# Side-chain changes in an antibody Fv against a DUF3303 domain-containing protein

The antibody covered a largely helical surface of the DUF3303 domain-containing protein, where aromatic and aliphatic side chains lay alongside acidic ones. Every structure and binding call here came from prediction, and none from measurement.

Target: MSLMDALFYWLQMKWVSSAHPDDEAARETLLFFAQILSEDHGLTSFEVSSMDAGKVHVTYLKFDGSSRTVWFDREAVEQLNREMFGSPDNGNDDSDEAEEEETV

Starting Fv: VH: QVQLVQSGAEVKKPGASVKVSCKASGYNIMLGIINWMRQAPGQGLEWMGWISSFPLEIKYADKFQGRVTFTLDTSISTAYMELSRLRSDDTAVYYCARGTLLQRALEYWGQGTLVTVSS VL: DVVMTQSPLSLPVTLGQPASISCRSSQSLVNKNGVNYLHWYLQKPGQSPQLLIYKASNRASGVPDRFSGSGSGTDFTLKISRVEAEDVGVYYCMQSINDTYTFGQGTKLEIK

The two are predicted to dock like this:
Amino acid sequence: MSLMDALFYWLQMKWVSSAHPDDEAARETLLFFAQILSEDHGLTSFEVSSMDAGKVHVTYLKFDGSSRTVWFDREAVEQLNREMFGSPDNGNDDSDEAEEEETV
Amino acid sequence: QVQLVQSGAEVKKPGASVKVSCKASGYNIMLGIINWMRQAPGQGLEWMGWISSFPLEIKYADKFQGRVTFTLDTSISTAYMELSRLRSDDTAVYYCARGTLLQRALEYWGQGTLVTVSS
Amino acid sequence: DVVMTQSPLSLPVTLGQPASISCRSSQSLVNKNGVNYLHWYLQKPGQSPQLLIYKASNRASGVPDRFSGSGSGTDFTLKISRVEAEDVGVYYCMQSINDTYTFGQGTKLEIK
């Protein structure tokens, strides 16, 4: 698994776990990607350093002390939570039929 | 709570295929790994492989490579195991079980599905 | 493939006495962080297997404290401090250190 893929999956699971703090499976999956980042990619730290409506920035530090900041599309980071748990409006149900209130 | 419910018992002839379903409830099936095991009458547990939806990945035990297929339909929270070219020594109870990627332990088990292969 | 070997394969025990089951692997089951990917299951007569111990020494939810796991690397032990009638069944160890998993042959525990 590449560093960029592992960071992206970690971010997606950070979002899911934050939205569902009692979901043990989500928490364990978040910790799995964190383990890949630290063990397989040698990161000593990785954290969201800034966020706006369009982007999520992650700053990470390697064992050698080098630091980098990368960014991900915020909509893409949020998408996994919607796929797993749905949005309150179930946006794929055509807006006029949203009153049926189906789960995804 | 987490529950795995498997399809009913099947009787098959040698050379046929069987497809066993495993429906998950109480959690999102995308979170974790569905493992498949079997147990021949009077024998021990045998691991067949696992399927993960996120990230998408499949592993088959070498013994079953080329005869078994795992699929997952997340829209109906159901995992499937299909075993082809059945032989009489494929007679067994087939289990699905859920694990997570981190723990790699099989915490929740289905009730089992008896598959009998006889002429 | 990682080979898992259980000992004994048959374990008759007097009610209320301790029991011990050994599991050996052909490869180390410990990762870089000192985590042992070795798990124990009990299959009671007529039931699906149930998780007893995960990662060598952690009891699964609802498992009585008379069950304990120990060991590291290639040698692991499941202990029952006082065997009760409900403990009858077949005990399996399972490794998950890599992407393929392996069960031991099973240990049948019976009351004498």

Residues are numbered sequentially along each chain. At the start, heavy CDR-H1 lay against target M13, A25, A26, T29 and M84, while CDR-H2 covered the area around target Y9, F33 and L80. CDR-H3 met target E28, L31 and F32, and light CDR-L1 reached target E39.

## 1. Heavy L101Y

Our calculations indicated that heavy L101Y was neutral toward complex formation. Leucine at this CDR-H3 position rested against target F32, and tyrosine did the same. The aromatic ring apparently added nothing useful, so the starting Fv remained the working design.

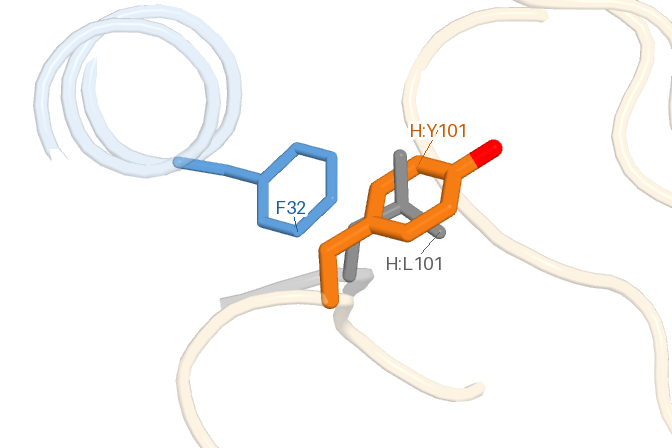
Heavy L101Y beside target F32, with the old side chain in gray, the new one in orange and target residues in blue. In every panel, a dashed line is a polar contact in that particular model; a bond that most other predictions lack is treated as absent in the text.

## 2. Heavy T100H

With heavy T100H, predicted binding went up. The CDR-H3 threonine had hydrogen-bonded to target E28, and histidine kept that bond while also lying against the glutamate. The broader contact probably helped, even though light N33 lost its packing against target E39. The change entered the working design.

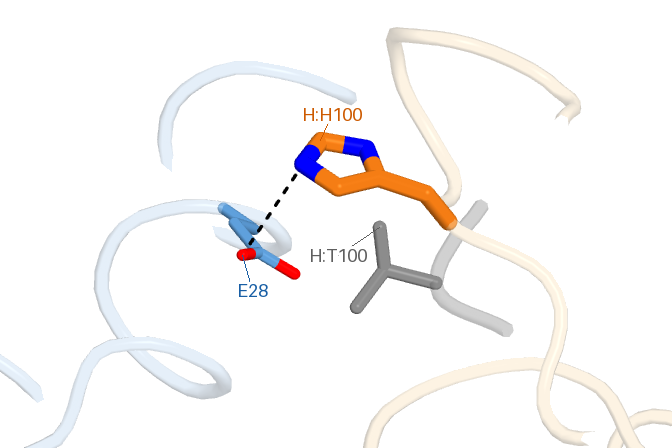
Heavy T100H beside target E28.

## 3. Heavy L31V

In terms of modelled binding, the heavy L31V variant was severely impaired. This CDR-H1 leucine had nestled among target M13, A25, A26, T29 and M84, whereas the valine variant could not be placed reliably on the target. Valine is shorter and branches near the backbone, so it may have failed to fill that site. Leucine stayed.

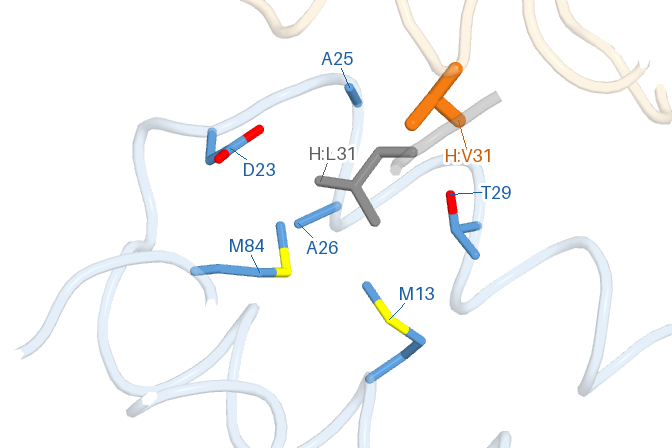
Heavy L31V among target M13, A25, A26, T29 and M84.

## 4. Heavy L31K

It seemed that heavy L31K left predicted affinity far lower. Again, no dependable model of the complex emerged. Lysine has the reach that valine lacks, but burying its charge in a mostly nonpolar site would probably be costly. The working design kept leucine.

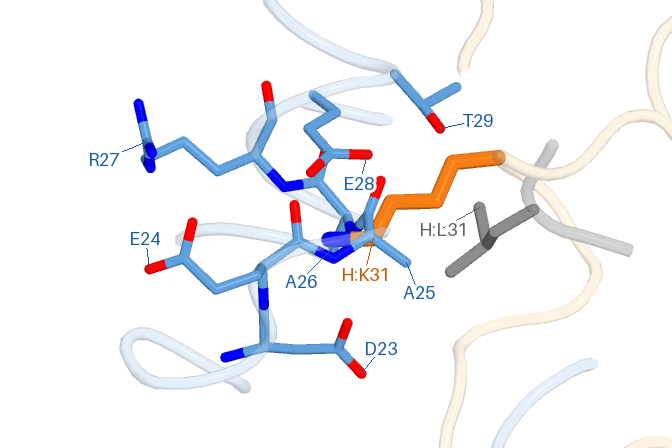
Heavy L31K superimposed on the earlier design's pose, beside target D23 through T29.

## 5. Heavy N28H

The calculations indicated that heavy N28H favored complex formation. The CDR-H1 asparagine had touched target M84 and hydrogen-bonded to its backbone. Histidine showed no such bond in this model but lay against both target M84 and F85, suggesting that the ring's wider nonpolar contact was worth the exchange. It was carried forward with heavy T100H.

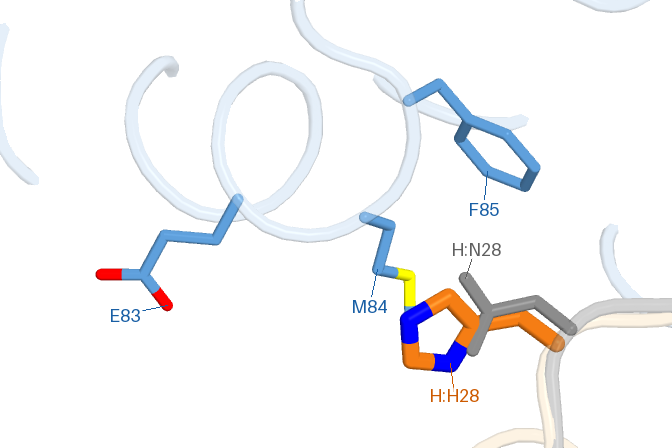
Heavy N28H beside target E83, M84 and F85.

## 6. Heavy L31F

With heavy L31F, computed binding went down sharply. Phenylalanine met the same target residues as leucine. Heavy M30 even gained contact with target L80, and light K32 formed a salt bridge with target D40. The contacts therefore did not explain the loss, although a rigid ring may have fitted the site poorly. The change was dropped.

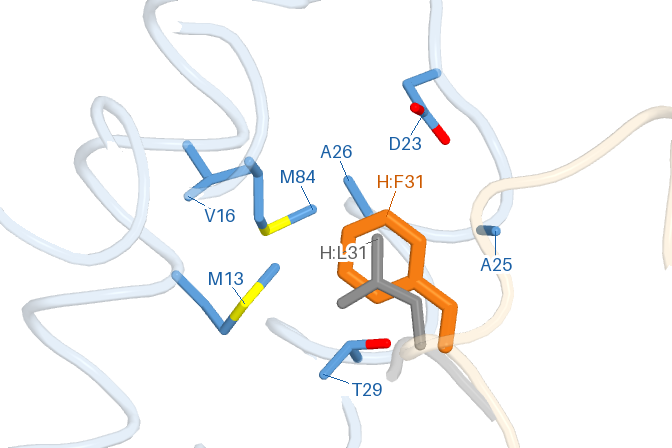
Heavy L31F among target M13, V16, A25, A26, T29 and M84.

## 7. Heavy G99L

Binding-wise, the heavy G99L variant was predicted to be improved. Glycine and leucine alike only grazed target E28, so direct contact offered no explanation. Replacing a flexible glycine may have steadied CDR-H3. The leucine joined the working design.

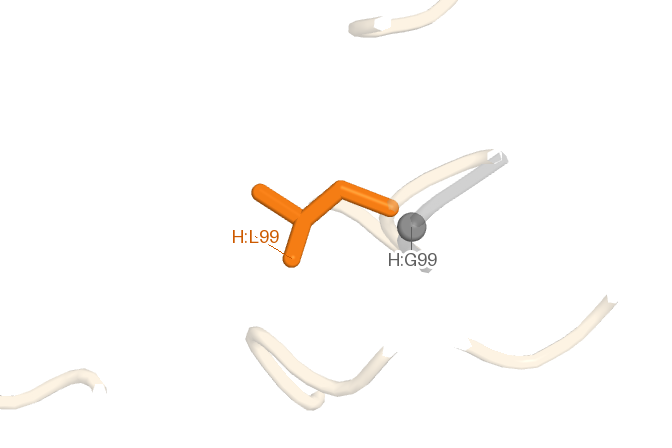
Heavy G99L, with no target residue near enough to be drawn.

## 8. Heavy F54I

Heavy F54I appeared to leave modelled affinity higher. The CDR-H2 phenylalanine had spread across target Y9, M13, T29, F33 and L80, while isoleucine retained only Y9, F33 and L80. A smaller hydrophobic side chain may have sat more comfortably here, with fit mattering more than the extent of contact. The change was kept.

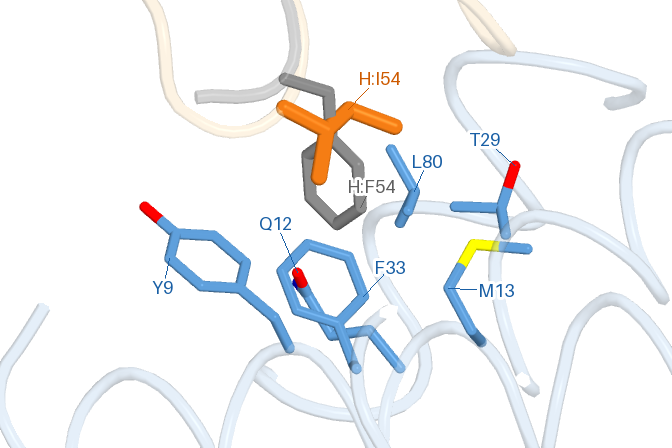
Heavy F54I among target Y9, M13, T29, F33 and L80.

## 9. Heavy L102F

Our calculations indicated that heavy L102F strongly disfavored complex formation. The CDR-H3 leucine had rested on target L31 and F32, and phenylalanine extended that contact to target Q35. Next door, however, heavy L101 lost its backbone hydrogen bond to target E28, which suggested that the bulkier ring had displaced the loop. Leucine was retained.

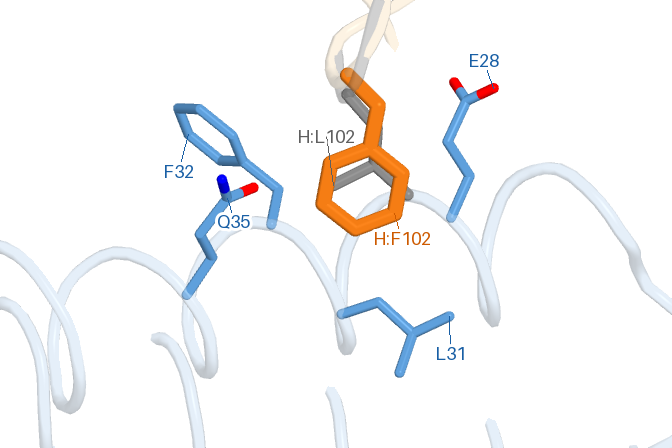
Heavy L102F beside target E28, L31, F32 and Q35.

## 10. Heavy S53A

With heavy S53A, predicted binding stayed put. Neither serine nor alanine at this CDR-H2 position made lasting contact with the target, so the hydroxyl seemed dispensable. With nothing gained, the working design kept serine.

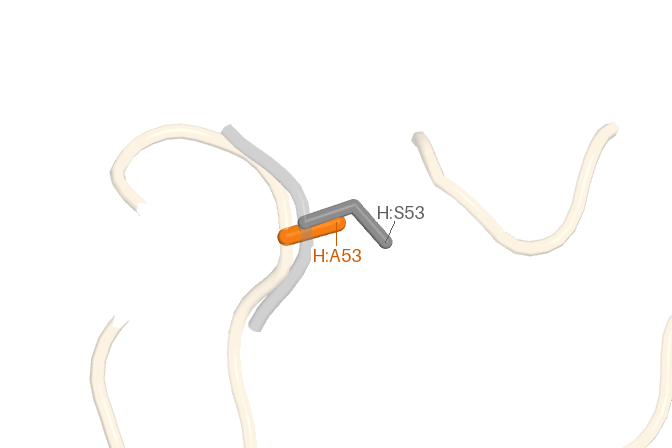
Heavy S53A, with no target residue close enough to show.

## 11. Light Y37L

In computed binding, the light Y37L variant was essentially unchanged. The CDR-L1 tyrosine had only brushed target Q35, and leucine had no consistent partner. Contacts appeared elsewhere, between heavy L102 and target E28, light K32 and target D40, and light N33 and target E39, but they brought no evident net benefit. Tyrosine stayed.

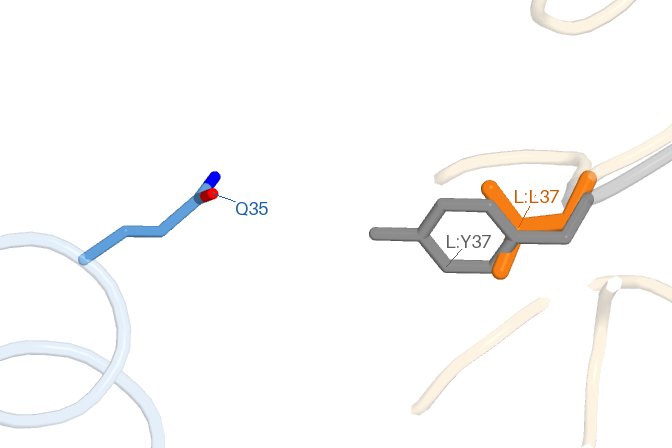
Light Y37L near target Q35.

## 12. Heavy R98M

It seemed that heavy R98M left expected affinity much lower. The arginine at the base of CDR-H3 had formed a salt bridge with target E28, whereas methionine made no sustained contact. Heavy L101 also lost its backbone hydrogen bond and packing with that glutamate, and heavy H28 came away from target F85.

New contacts, including a hydrogen bond from heavy H100 to target E28 that the working design by then lacked, did not compensate. The charge pair probably helped hold the loop in position, and arginine was kept.

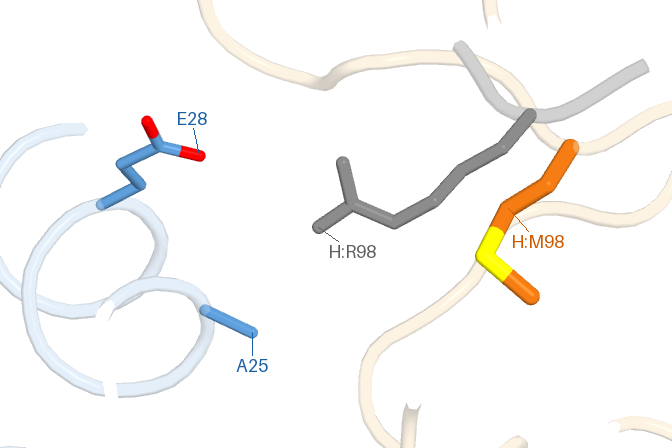
Heavy R98M beside target A25 and E28.

## 13. Light Y37G

By our calculations, light Y37G was neutral toward complex formation. Removing the side chain ended its glancing contact with target Q35, while heavy L102 gained contact with target E28. Together with the leucine variant, this suggested that the tyrosine contributed little to the interface. The working design was left alone.

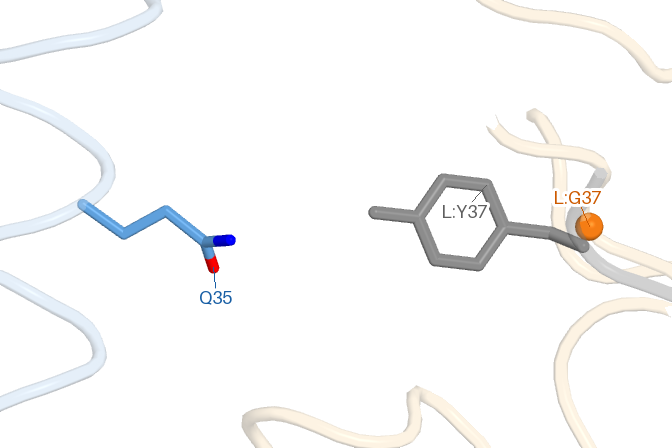
Light Y37G near target Q35.

## 14. Heavy R98Y

With heavy R98Y, modelled binding fell steeply. Tyrosine merely skimmed target A25, and the salt bridge to target E28 was gone. As with methionine, heavy L101 lost its hold on that glutamate while heavy H100 gained a hydrogen bond to it. Neither a flexible nor an aromatic neutral residue had replaced arginine, which pointed to the charge as the important feature. Arginine remained.

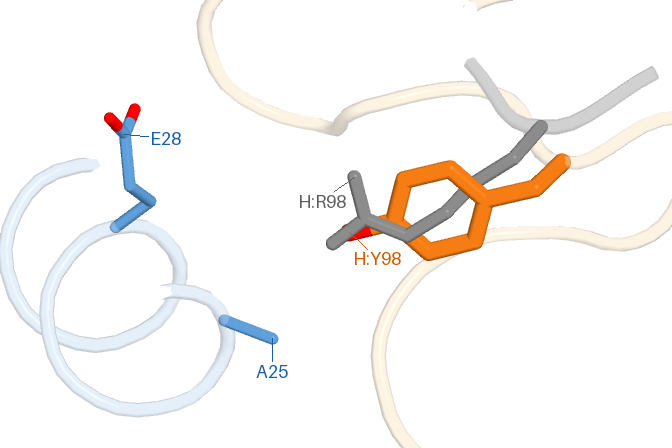
Heavy R98Y beside target A25 and E28.

## 15. Heavy L31F

Made again in a working design that now included heavy F54I/G99L, the heavy L31F variant was severely impaired in predicted binding. The ring kept leucine's partners, target M13, A25, A26, T29 and M84. This time heavy H28 lost its contact with target F85 and a hydrogen bond to the backbone of target M84, which had reappeared in the working design. Light N33 gained packing against target E39.

Because the surrounding shifts differed between the two phenylalanine variants, a poor fit of the ring itself seemed the likelier common cause. Leucine stayed.

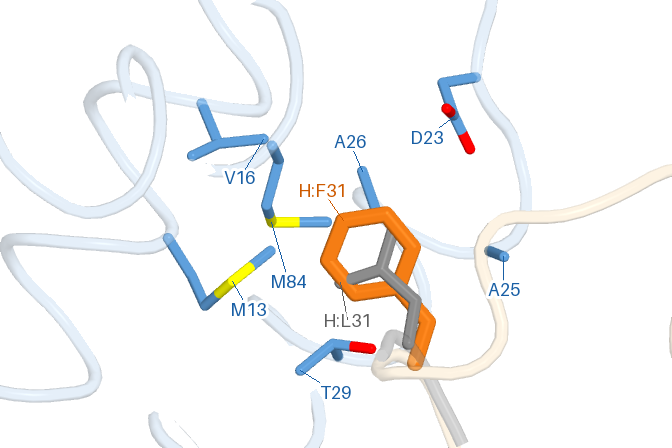
Heavy L31F in the updated working design, among target M13, V16, A25, A26, T29 and M84.

## What the predictions favored

The best design carried heavy N28H/F54I/G99L/T100H and an unchanged light chain. Its interface was modelled with confidence, and its predicted binding was far better than that of the starting Fv.

Final Fv: VH: QVQLVQSGAEVKKPGASVKVSCKASGYHIMLGIINWMRQAPGQGLEWMGWISSIPLEIKYADKFQGRVTFTLDTSISTAYMELSRLRSDDTAVYYCARLHLLQRALEYWGQGTLVTVSS VL: DVVMTQSPLSLPVTLGQPASISCRSSQSLVNKNGVNYLHWYLQKPGQSPQLLIYKASNRASGVPDRFSGSGSGTDFTLKISRVEAEDVGVYYCMQSINDTYTFGQGTKLEIK

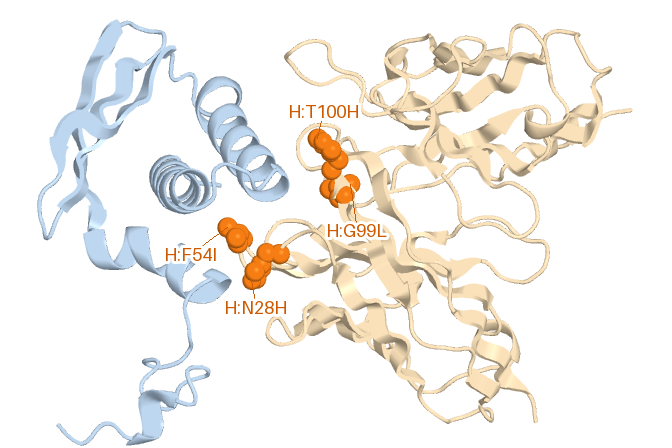
The final complex, with the target in pale blue, the binder in pale orange and the side chains of heavy N28H/F54I/G99L/T100H as orange spheres.

The heavy chain carried most of the interface. On the target's nonpolar surface, the predictions favored medium-sized aliphatic side chains: heavy L31 in the site around target M13 and M84, heavy I54 against target Y9, F33 and L80, and heavy L102 against target L31 and F32. Histidine suited heavy position 28, where it reached target M84 and F85.

Around target E28, they favored a salt bridge from heavy R98, a neighboring histidine at heavy 100 and a backbone hydrogen bond from heavy L101. Leucine was preferred to glycine at heavy 99, perhaps for loop stability. Light K32 and N33 added polar contacts with target E39 and D40, although neither was varied. Heavy positions 53 and 101 and light position 37 tolerated the changes tried without benefiting.

The predictions argued against a neutral replacement for heavy R98, a shorter, charged or aromatic residue at heavy 31, and phenylalanine at heavy 102. Overall, they favored well-fitted aliphatic packing and an intact charge pair over added bulk.